Engineer: The target is acyl carrier protein from Gammaproteobacteria.

Target sequence: MEKYSIAQQALLAEVGRILDEPDIRPTDHFIELGGNSMLALQVASMLKEQQIEINVAQLLGDRLENVFIEFTETQLESCE

Starting antibody Fv: VH: QVQLQQSRAELARPGASVKMSCKASGYTFIYFTMQWVKQRPGQALEWIGYILAAADYTKNNQKFKDKATLTADKSSSTAYMQLSSLTSDDSAVYYCARLQGEDHYWGQGTTLTVSS VL: DIVLTQSPAILSVTPGDSVSLSCRASQSVGDRLHWYQQRSHESPRLLITYATTLDSGIPSRFSGNGSGTDFTLNINSVETEDFGMYFCQQSSSRSLTFGGGTKLEIK

Structure prediction before any mutation:
Amino acid sequence: MEKYSIAQQALLAEVGRILDEPDIRPTDHFIELGGNSMLALQVASMLKEQQIEINVAQLLGDRLENVFIEFTETQLESCE
Amino acid sequence: QVQLQQSRAELARPGASVKMSCKASGYTFIYFTMQWVKQRPGQALEWIGYILAAADYTKNNQKFKDKATLTADKSSSTAYMQLSSLTSDDSAVYYCARLQGEDHYWGQGTTLTVSS
Amino acid sequence: DIVLTQSPAILSVTPGDSVSLSCRASQSVGDRLHWYQQRSHESPRLLITYATTLDSGIPSRFSGNGSGTDFTLNINSVETEDFGMYFCQQSSSRSLTFGGGTKLEIK
Repeated sequence: MEKYSIAQQALLAEVGRILDEPDIRPTDHFIELGGNSMLALQVASMLKEQQIEINVAQLLGDRLENVFIEFTETQLESCE
Repeated sequence: QVQLQQSRAELARPGASVKMSCKASGYTFIYFTMQWVKQRPGQALEWIGYILAAADYTKNNQKFKDKATLTADKSSSTAYMQLSSLTSDDSAVYYCARLQGEDHYWGQGTTLTVSS
Repeated sequence: DIVLTQSPAILSVTPGDSVSLSCRASQSVGDRLHWYQQRSHESPRLLITYATTLDSGIPSRFSGNGSGTDFTLNINSVETEDFGMYFCQQSSSRSLTFGGGTKLEIK
């Protein structure tokens, strides 16, 4: 888990929240855990609020560890 | 190296409340679930619930929905569990644990004794 | 809730024996089944994750197999430090549950 970027860890946490799965692994598939296209868009929306962009098509079709993900160039604000 | 340091042993009277803590270090606390587990002497482990601090999300085992309240302080990487309306059945060791992925980490446990 | 049933409850052996501990789930957990050792007055110690993956630092005499509902922890040539409690834990179906445990004791 620690070898994955902060952005990847944020993706795994949000997937875990939206699917109510406390044990999300980087090798899991979103669809196989009960995800769908509507939930994938919600994941993308929540991460965008944290200045993190993801490839939604990859979220639907690939292992979580293979989803393209990056911070936007916007500076992160302090957490509250 | 991941560490989970729990607060000291507690002694309480029936009907009181206690709040115990679990300070995490060595990883990004807010992005991993923190589990809470109860173990009475000589008995099996019971899952109480978990908190995911980044999402302000908690889930409790139904058995503990009115007993345990899970919170966290993101800035100090500390999870908390408050136990209310204590009875002798609440006397146990309570663990915090990160049980996500291939590496599992347990705190040392906090012993609660409710005086009978 | 998923119930994990461990058998036998008590397993008495002599050092050097090889043993198998069973964990049966009430419904499929896929590979999301983990094994722990717990000695008296200690925190649980992880042995196996996801049915088969040996945790770092655990001796190779420990192994796990199974999927779905039937899981086994194997200890090849038990050593004196191996006596204690063993339990399984599942992380499937949006919850966690623990087995009741198997006590491995010296004969």

Analyst: All structures and binding outcomes here are computed predictions, and none comes from an assay.

Engineer: Numbering each chain sequentially, does light arginine 94 to glycine count as a gain-of-binding mutation?

Analyst: Yes, it gains predicted binding and becomes the template. In CDR-L3, Arg94 hydrogen-bonds to the backbone of target Leu19 and rests against Asp20, whereas glycine only grazes the target's Asp20 to Pro22. These contacts don't explain the gain.

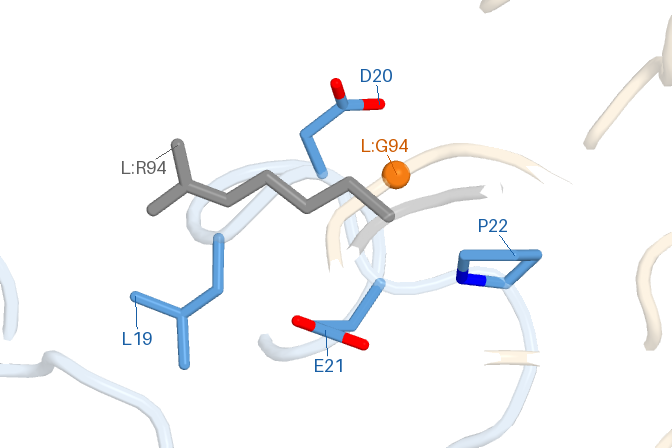
Light arginine 94 to glycine beside target Leu19 to Pro22, with the old side chain gray, the new orange and target residues blue. Only one of the repeated predictions is pictured each time, with dashes for its possible hydrogen bonds; the text follows the consensus of the predictions, so the two can differ.

Engineer: How does predicted affinity change with heavy alanine 55 to lysine plus heavy arginine 98 to tyrosine?

Analyst: It falls, so the template stays. Lys55 keeps alanine's contact with target Arg17, reaches Ala13 and forms a salt bridge with Glu14. Tyr98, however, gives up arginine's salt bridge to target Glu2 and scarcely reaches Met1. That loss may outweigh the new pairing, though the mutations aren't separated.

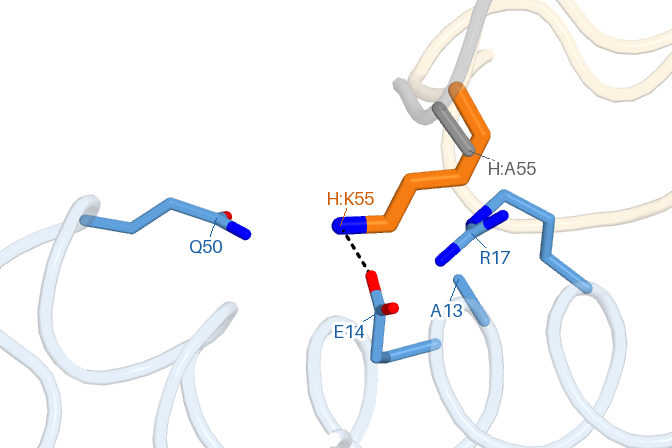
Heavy alanine 55 to lysine, with target Ala13, Glu14 and Arg17.

Engineer: Is heavy threonine 33 to phenylalanine with light serine 93 to glycine bad news for binding?

Analyst: No, it's predicted to be good news, and both join the template. In CDR-H1, Thr33 touches target Pro22 and hydrogen-bonds to its backbone. Phe33 trades that bond for packing across Gly16 and Pro22, while light Leu96 loses Pro22. Light 93 only brushes target Glu21 either way. A ring lying over glycine and proline is a plausible cause, but the credit belongs to the pair.

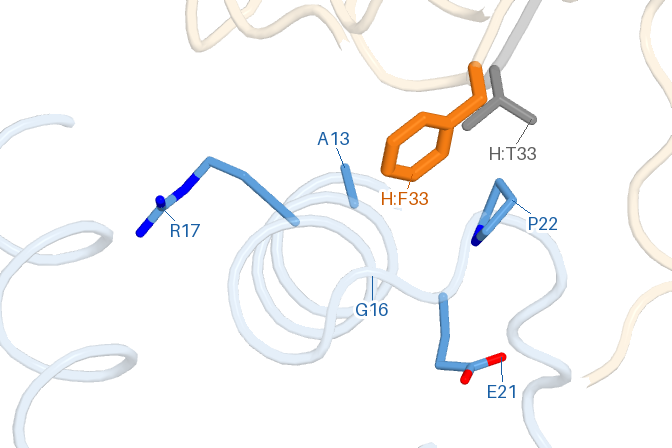
Heavy threonine 33 to phenylalanine, with target Gly16 and Pro22.

Engineer: Could reverting light glycine 94 to arginine tighten the hold?

Analyst: No, the predicted hold stays similar, and glycine remains. In this template, its backbone hydrogen-bonds to target Glu21, while arginine leans on Asp20 instead. Glycine's earlier advantage isn't evident in this background.

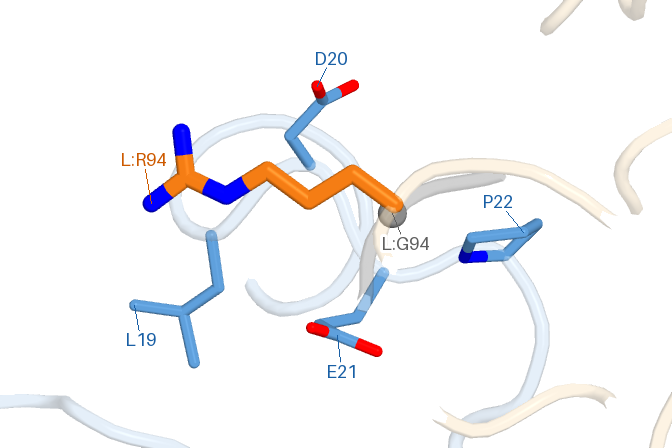
Light glycine 94 to arginine, with target Asp20 and Glu21.

Engineer: Does heavy tyrosine 57 to tryptophan with light tyrosine 50 to phenylalanine damage the interface?

Analyst: No, predicted binding holds, and neither is kept. The rings still meet target Arg17 on the heavy side and Asp23 and Arg25 on the light, but the hydroxyl bonds to Asp20 and Asp23 go. Light Arg32 also loses its salt bridge to target Asp23, while light His34 gains a hydrogen bond there, perhaps compensating.

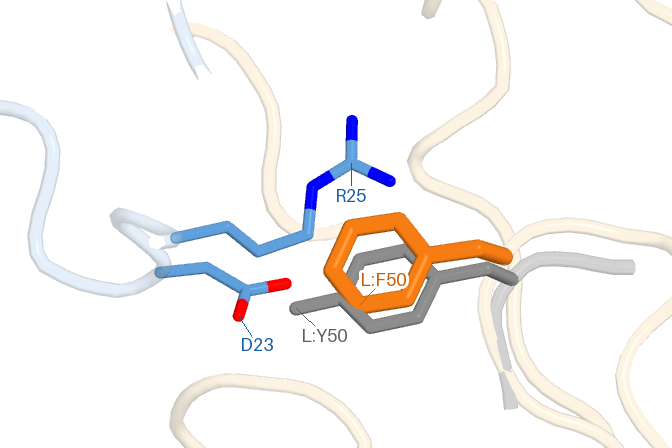
Light tyrosine 50 to phenylalanine, with target Asp23 and Arg25.

Engineer: A variant with light aspartate 31 to threonine and light glycine 94 to histidine binds about as well as the template. True or false?

Analyst: True, as predicted, and the template stands. Thr31 loses aspartate's salt bridge to target Arg25. His94 replaces the bond to target Glu21 with packing and a hydrogen bond to Asp20's backbone. The bridge seems dispensable, unless histidine offsets its loss.

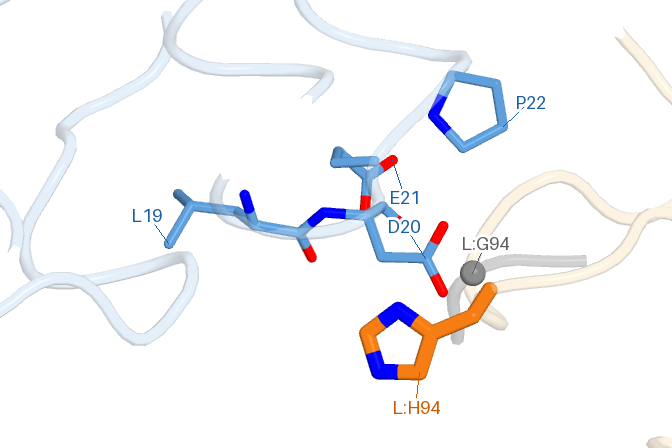
Light glycine 94 to histidine, with target Asp20 and Glu21.

Engineer: Is light serine 92 to aspartate a gain-of-binding mutation?

Analyst: No, it's predicted to be neutral and isn't adopted. Both side chains only skim target Glu21, probably too loosely for the added negative charge to matter.

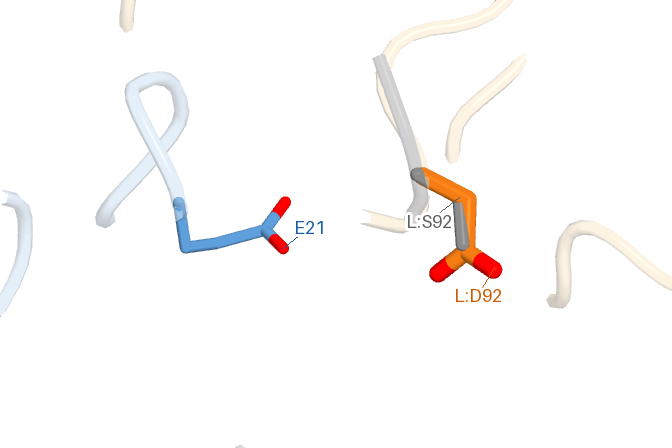
Light serine 92 to aspartate, with target Glu21.

Engineer: What happens to predicted affinity with heavy tyrosine 27 to asparagine and heavy glutamine 100 to methionine?

Analyst: It falls sharply, and both are dropped. Asn27 loses tyrosine's packing against target Glu2. In CDR-H3, Gln100 lies against target Asp23 and hydrogen-bonds to Ile24's backbone; methionine lacks that amide and contacts Leu12 instead. Heavy Thr28 and Phe32 also lose target Ile6 and Gln9, respectively, suggesting that CDR-H1 is unsettled. Either mutation could be responsible.

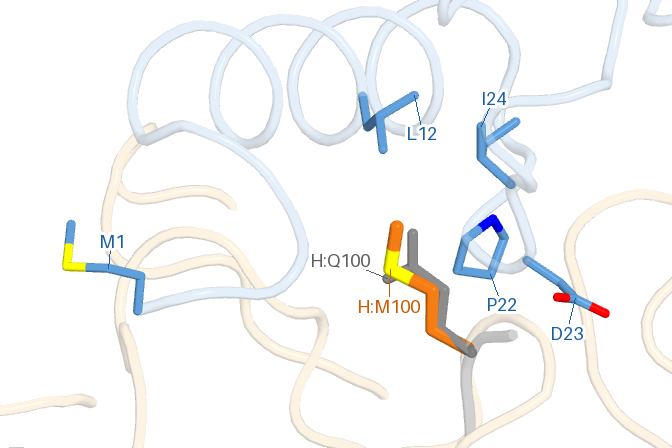
Heavy glutamine 100 to methionine, with target Leu12, Asp23 and Ile24.

Engineer: Is heavy tyrosine 57 to tryptophan with heavy lysine 59 to leucine bad news?

Analyst: Neither good nor bad in the prediction, so the template stays. Trp57 keeps target Arg17, but Asp20 loses its salt bridge from heavy Lys59 and its hydrogen bonds from heavy Tyr57 and Tyr50. These CDR-H2 polar contacts seem to add little, perhaps because water serves that carboxylate equally well.

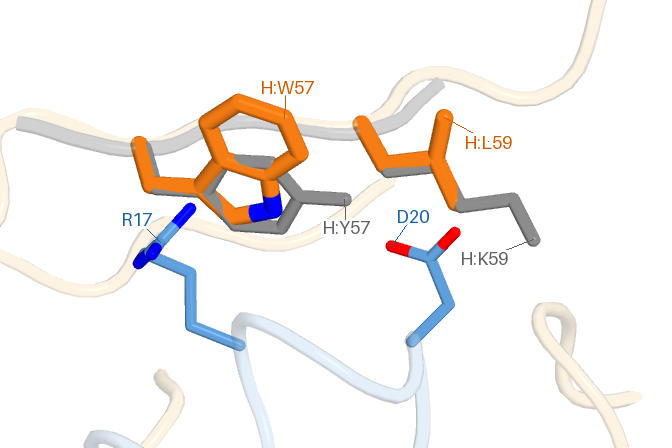
Heavy tyrosine 57 to tryptophan and lysine 59 to leucine, with target Arg17 and Asp20.

Engineer: Could light glycine 94 to isoleucine give a tighter hold?

Analyst: No, the modelled hold is similar, and glycine stays. Isoleucine exchanges the backbone bond to target Glu21 for contact with Asp20, against which heavy Lys59 no longer packs. This position accepts very different side chains.

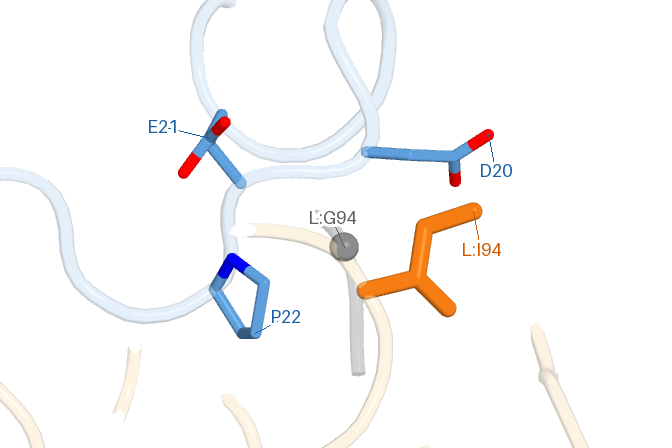
Light glycine 94 to isoleucine, with target Asp20 and Glu21.

Engineer: Does heavy threonine 28 to alanine with light serine 91 to glycine harm the interface?

Analyst: No, binding is expected to hold, and neither is carried forward. Ala28 retains little of threonine's contact with target Ile6, and Gly91 loses serine's hydrogen bond to Asp23, where light His34 again steps in. Heavy Gln100's bond to target Ile24 also goes, so that bond alone seems unlikely to explain the drop seen with methionine.

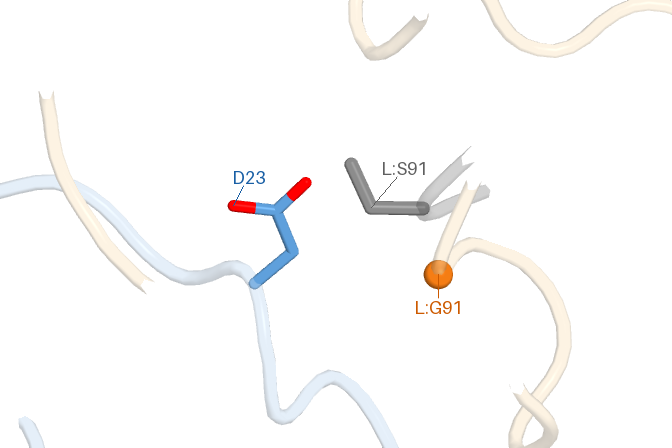
Light serine 91 to glycine, with target Asp23.

Engineer: Heavy phenylalanine 33 to glutamate with light serine 92 to asparagine leaves binding about equal. True or false?

Analyst: False; the variant is predicted to bind far worse and is discarded. Glu33 keeps target Pro22 but loses Gly16. Heavy Tyr50 loses target Asp20 and Pro22, and heavy Leu52 loses Arg17. Asn92, like serine, hardly meets target Glu21. The likelier culprit is a charge replacing the ring on a nonpolar patch beside an acidic loop, though that isn't isolated.

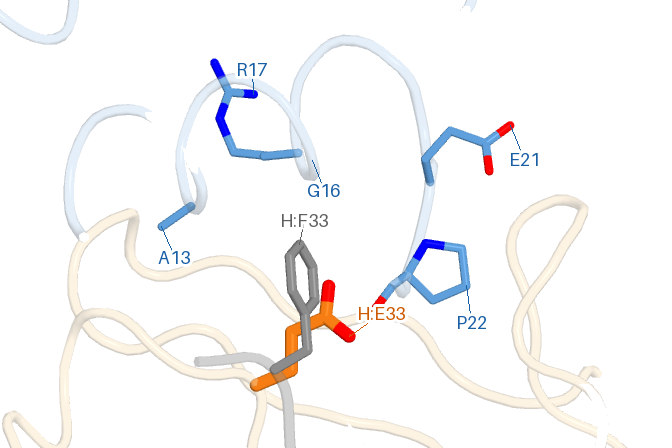
Heavy phenylalanine 33 to glutamate, with target Gly16, Glu21 and Pro22.

Engineer: Does heavy tyrosine 57 to aspartate with light tyrosine 50 to phenylalanine gain binding?

Analyst: No, predicted binding is neutral, and the template is unchanged. Asp57 still touches target Arg17 but loses the bond to Asp20. Light Phe50 keeps its packing, and light His34 again supplies a bond to target Asp23. Heavy 57 apparently needs no ring.

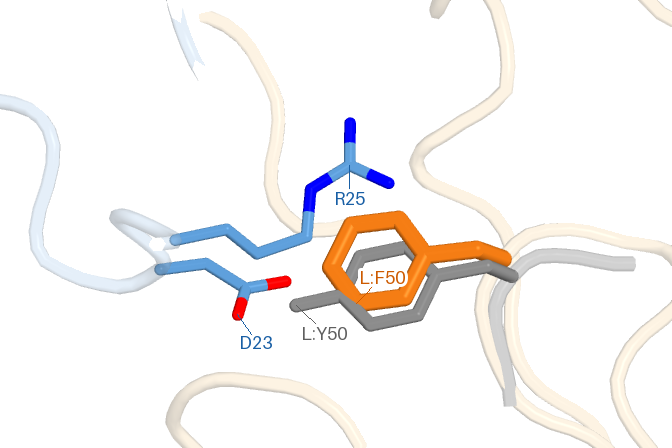
Light tyrosine 50 to phenylalanine, with target Asp23 and Arg25.

Engineer: Describe the predicted affinity after heavy tyrosine 50 to phenylalanine and light tyrosine 50 to glutamate.

Analyst: It holds steady, and both tyrosines stay. Heavy Phe50 loses the bond to target Asp20 but still covers Pro22. Light Glu50 leaves target Asp23 and forms a salt bridge with Arg25, which may be an even trade.

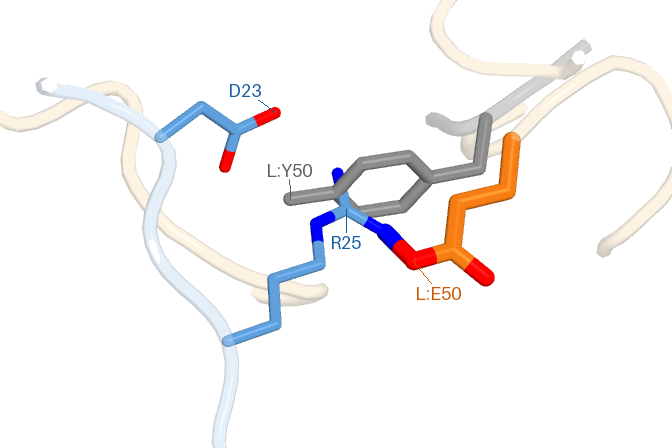
Light tyrosine 50 to glutamate, with target Asp23 and Arg25.

Engineer: Is heavy glycine 26 to serine with light tyrosine 50 to glycine bad news?

Analyst: No, it's predicted to make little difference, and neither is kept. Heavy 26 loses a faint contact with target Glu2. Light Gly50 abandons target Asp23 and Arg25, and light Asp31's salt bridge goes too. Light Arg32 picks up target Glu21 and packs against Arg25, possibly making up for them.

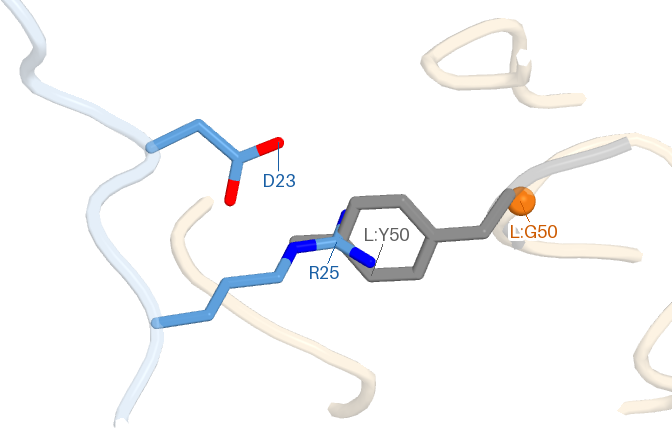
Light tyrosine 50 to glycine, with target Asp23 and Arg25.

Engineer: Could heavy tyrosine 27 to glutamate with light serine 92 to asparagine strengthen the hold?

Analyst: No, the predicted hold is looser, so the template stays. Glu27 loses tyrosine's contact with target Glu2, while Asn92 remains marginal at Glu21. As with Asn27, heavy Thr28 and Phe32 lose target Ile6 and Gln9. The repeat suggests that the ring helps seat CDR-H1, although neither replacement comes alone.

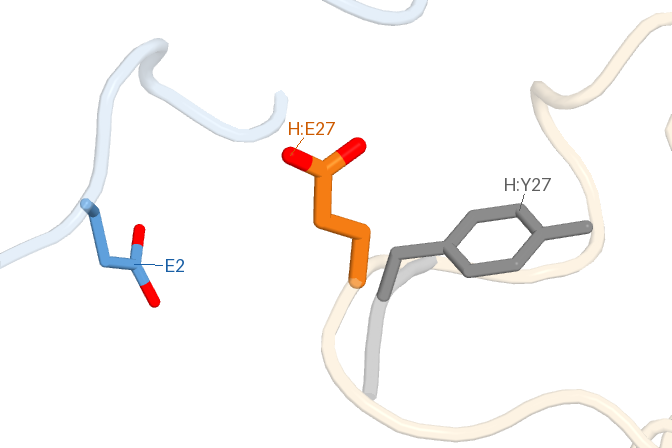
Heavy tyrosine 27 to glutamate, with target Glu2.

Engineer: Does heavy phenylalanine 32 to histidine with light glycine 94 to arginine damage the interface?

Analyst: No, modelled binding holds, and neither is adopted. His32 keeps target Met1 and swaps packing against Gln9 for a hydrogen bond, so a polar ring seems acceptable. Arg94 again trades target Glu21 for Asp20.

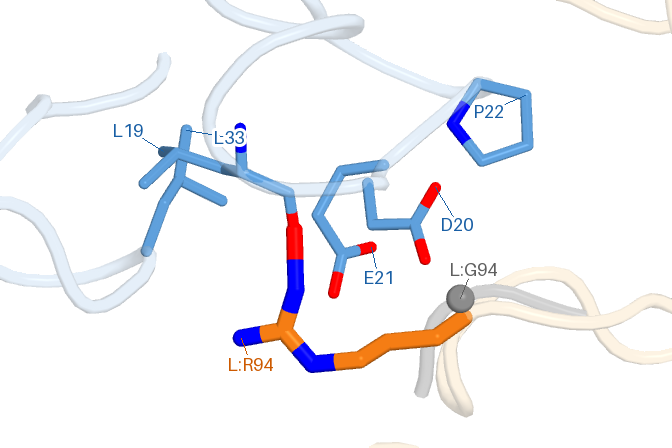
Light glycine 94 to arginine, with target Asp20 and Glu21.

Engineer: Which design is best overall?

Analyst: The template from step three, carrying heavy Phe33, light Gly93 and light Gly94. It is predicted to bind far better than the start, with a confidently modelled interface.

Final sequence: VH: QVQLQQSRAELARPGASVKMSCKASGYTFIYFFMQWVKQRPGQALEWIGYILAAADYTKNNQKFKDKATLTADKSSSTAYMQLSSLTSDDSAVYYCARLQGEDHYWGQGTTLTVSS VL: DIVLTQSPAILSVTPGDSVSLSCRASQSVGDRLHWYQQRSHESPRLLITYATTLDSGIPSRFSGNGSGTDFTLNINSVETEDFGMYFCQQSSGGSLTFGGGTKLEIK

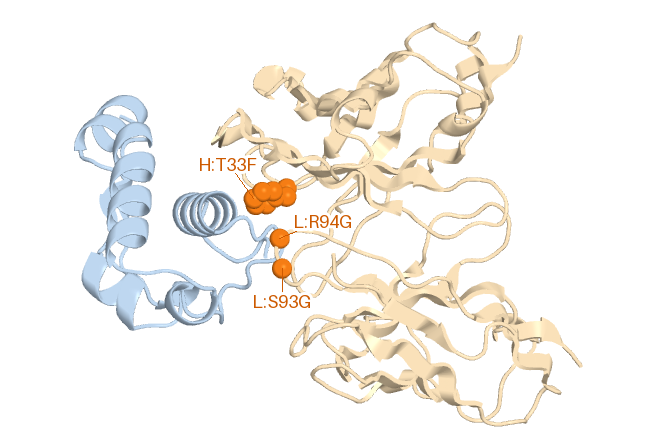
The final complex, with the target pale blue, the binder pale orange and side chains that differ from the start as orange spheres.

Engineer: What does this target want from a binder?

Analyst: The predictions favor aromatic packing from CDR-H1: phenylalanine at heavy 33 over target Gly16 and Pro22, and tyrosine at heavy 27 against Glu2. They also favor keeping heavy Arg98's positive charge by target Glu2 and heavy Gln100 beside Asp23. All of this is inferred from paired mutations. Heavy Tyr31 and Leu52 along the target helix, and light Arg32 by Asp23 and Asp28, contribute contacts but are never varied.

Individual polar contacts to target Asp20, Asp23 and Arg25 look replaceable, leaving freedom at heavy 57 and 59 and light 31, 50 and 91. Glycine suits light 94, though larger residues do about as well in the final background. The predictions argue against glutamate at heavy 33 or 27 on this acidic target, and against giving up the ring at either position.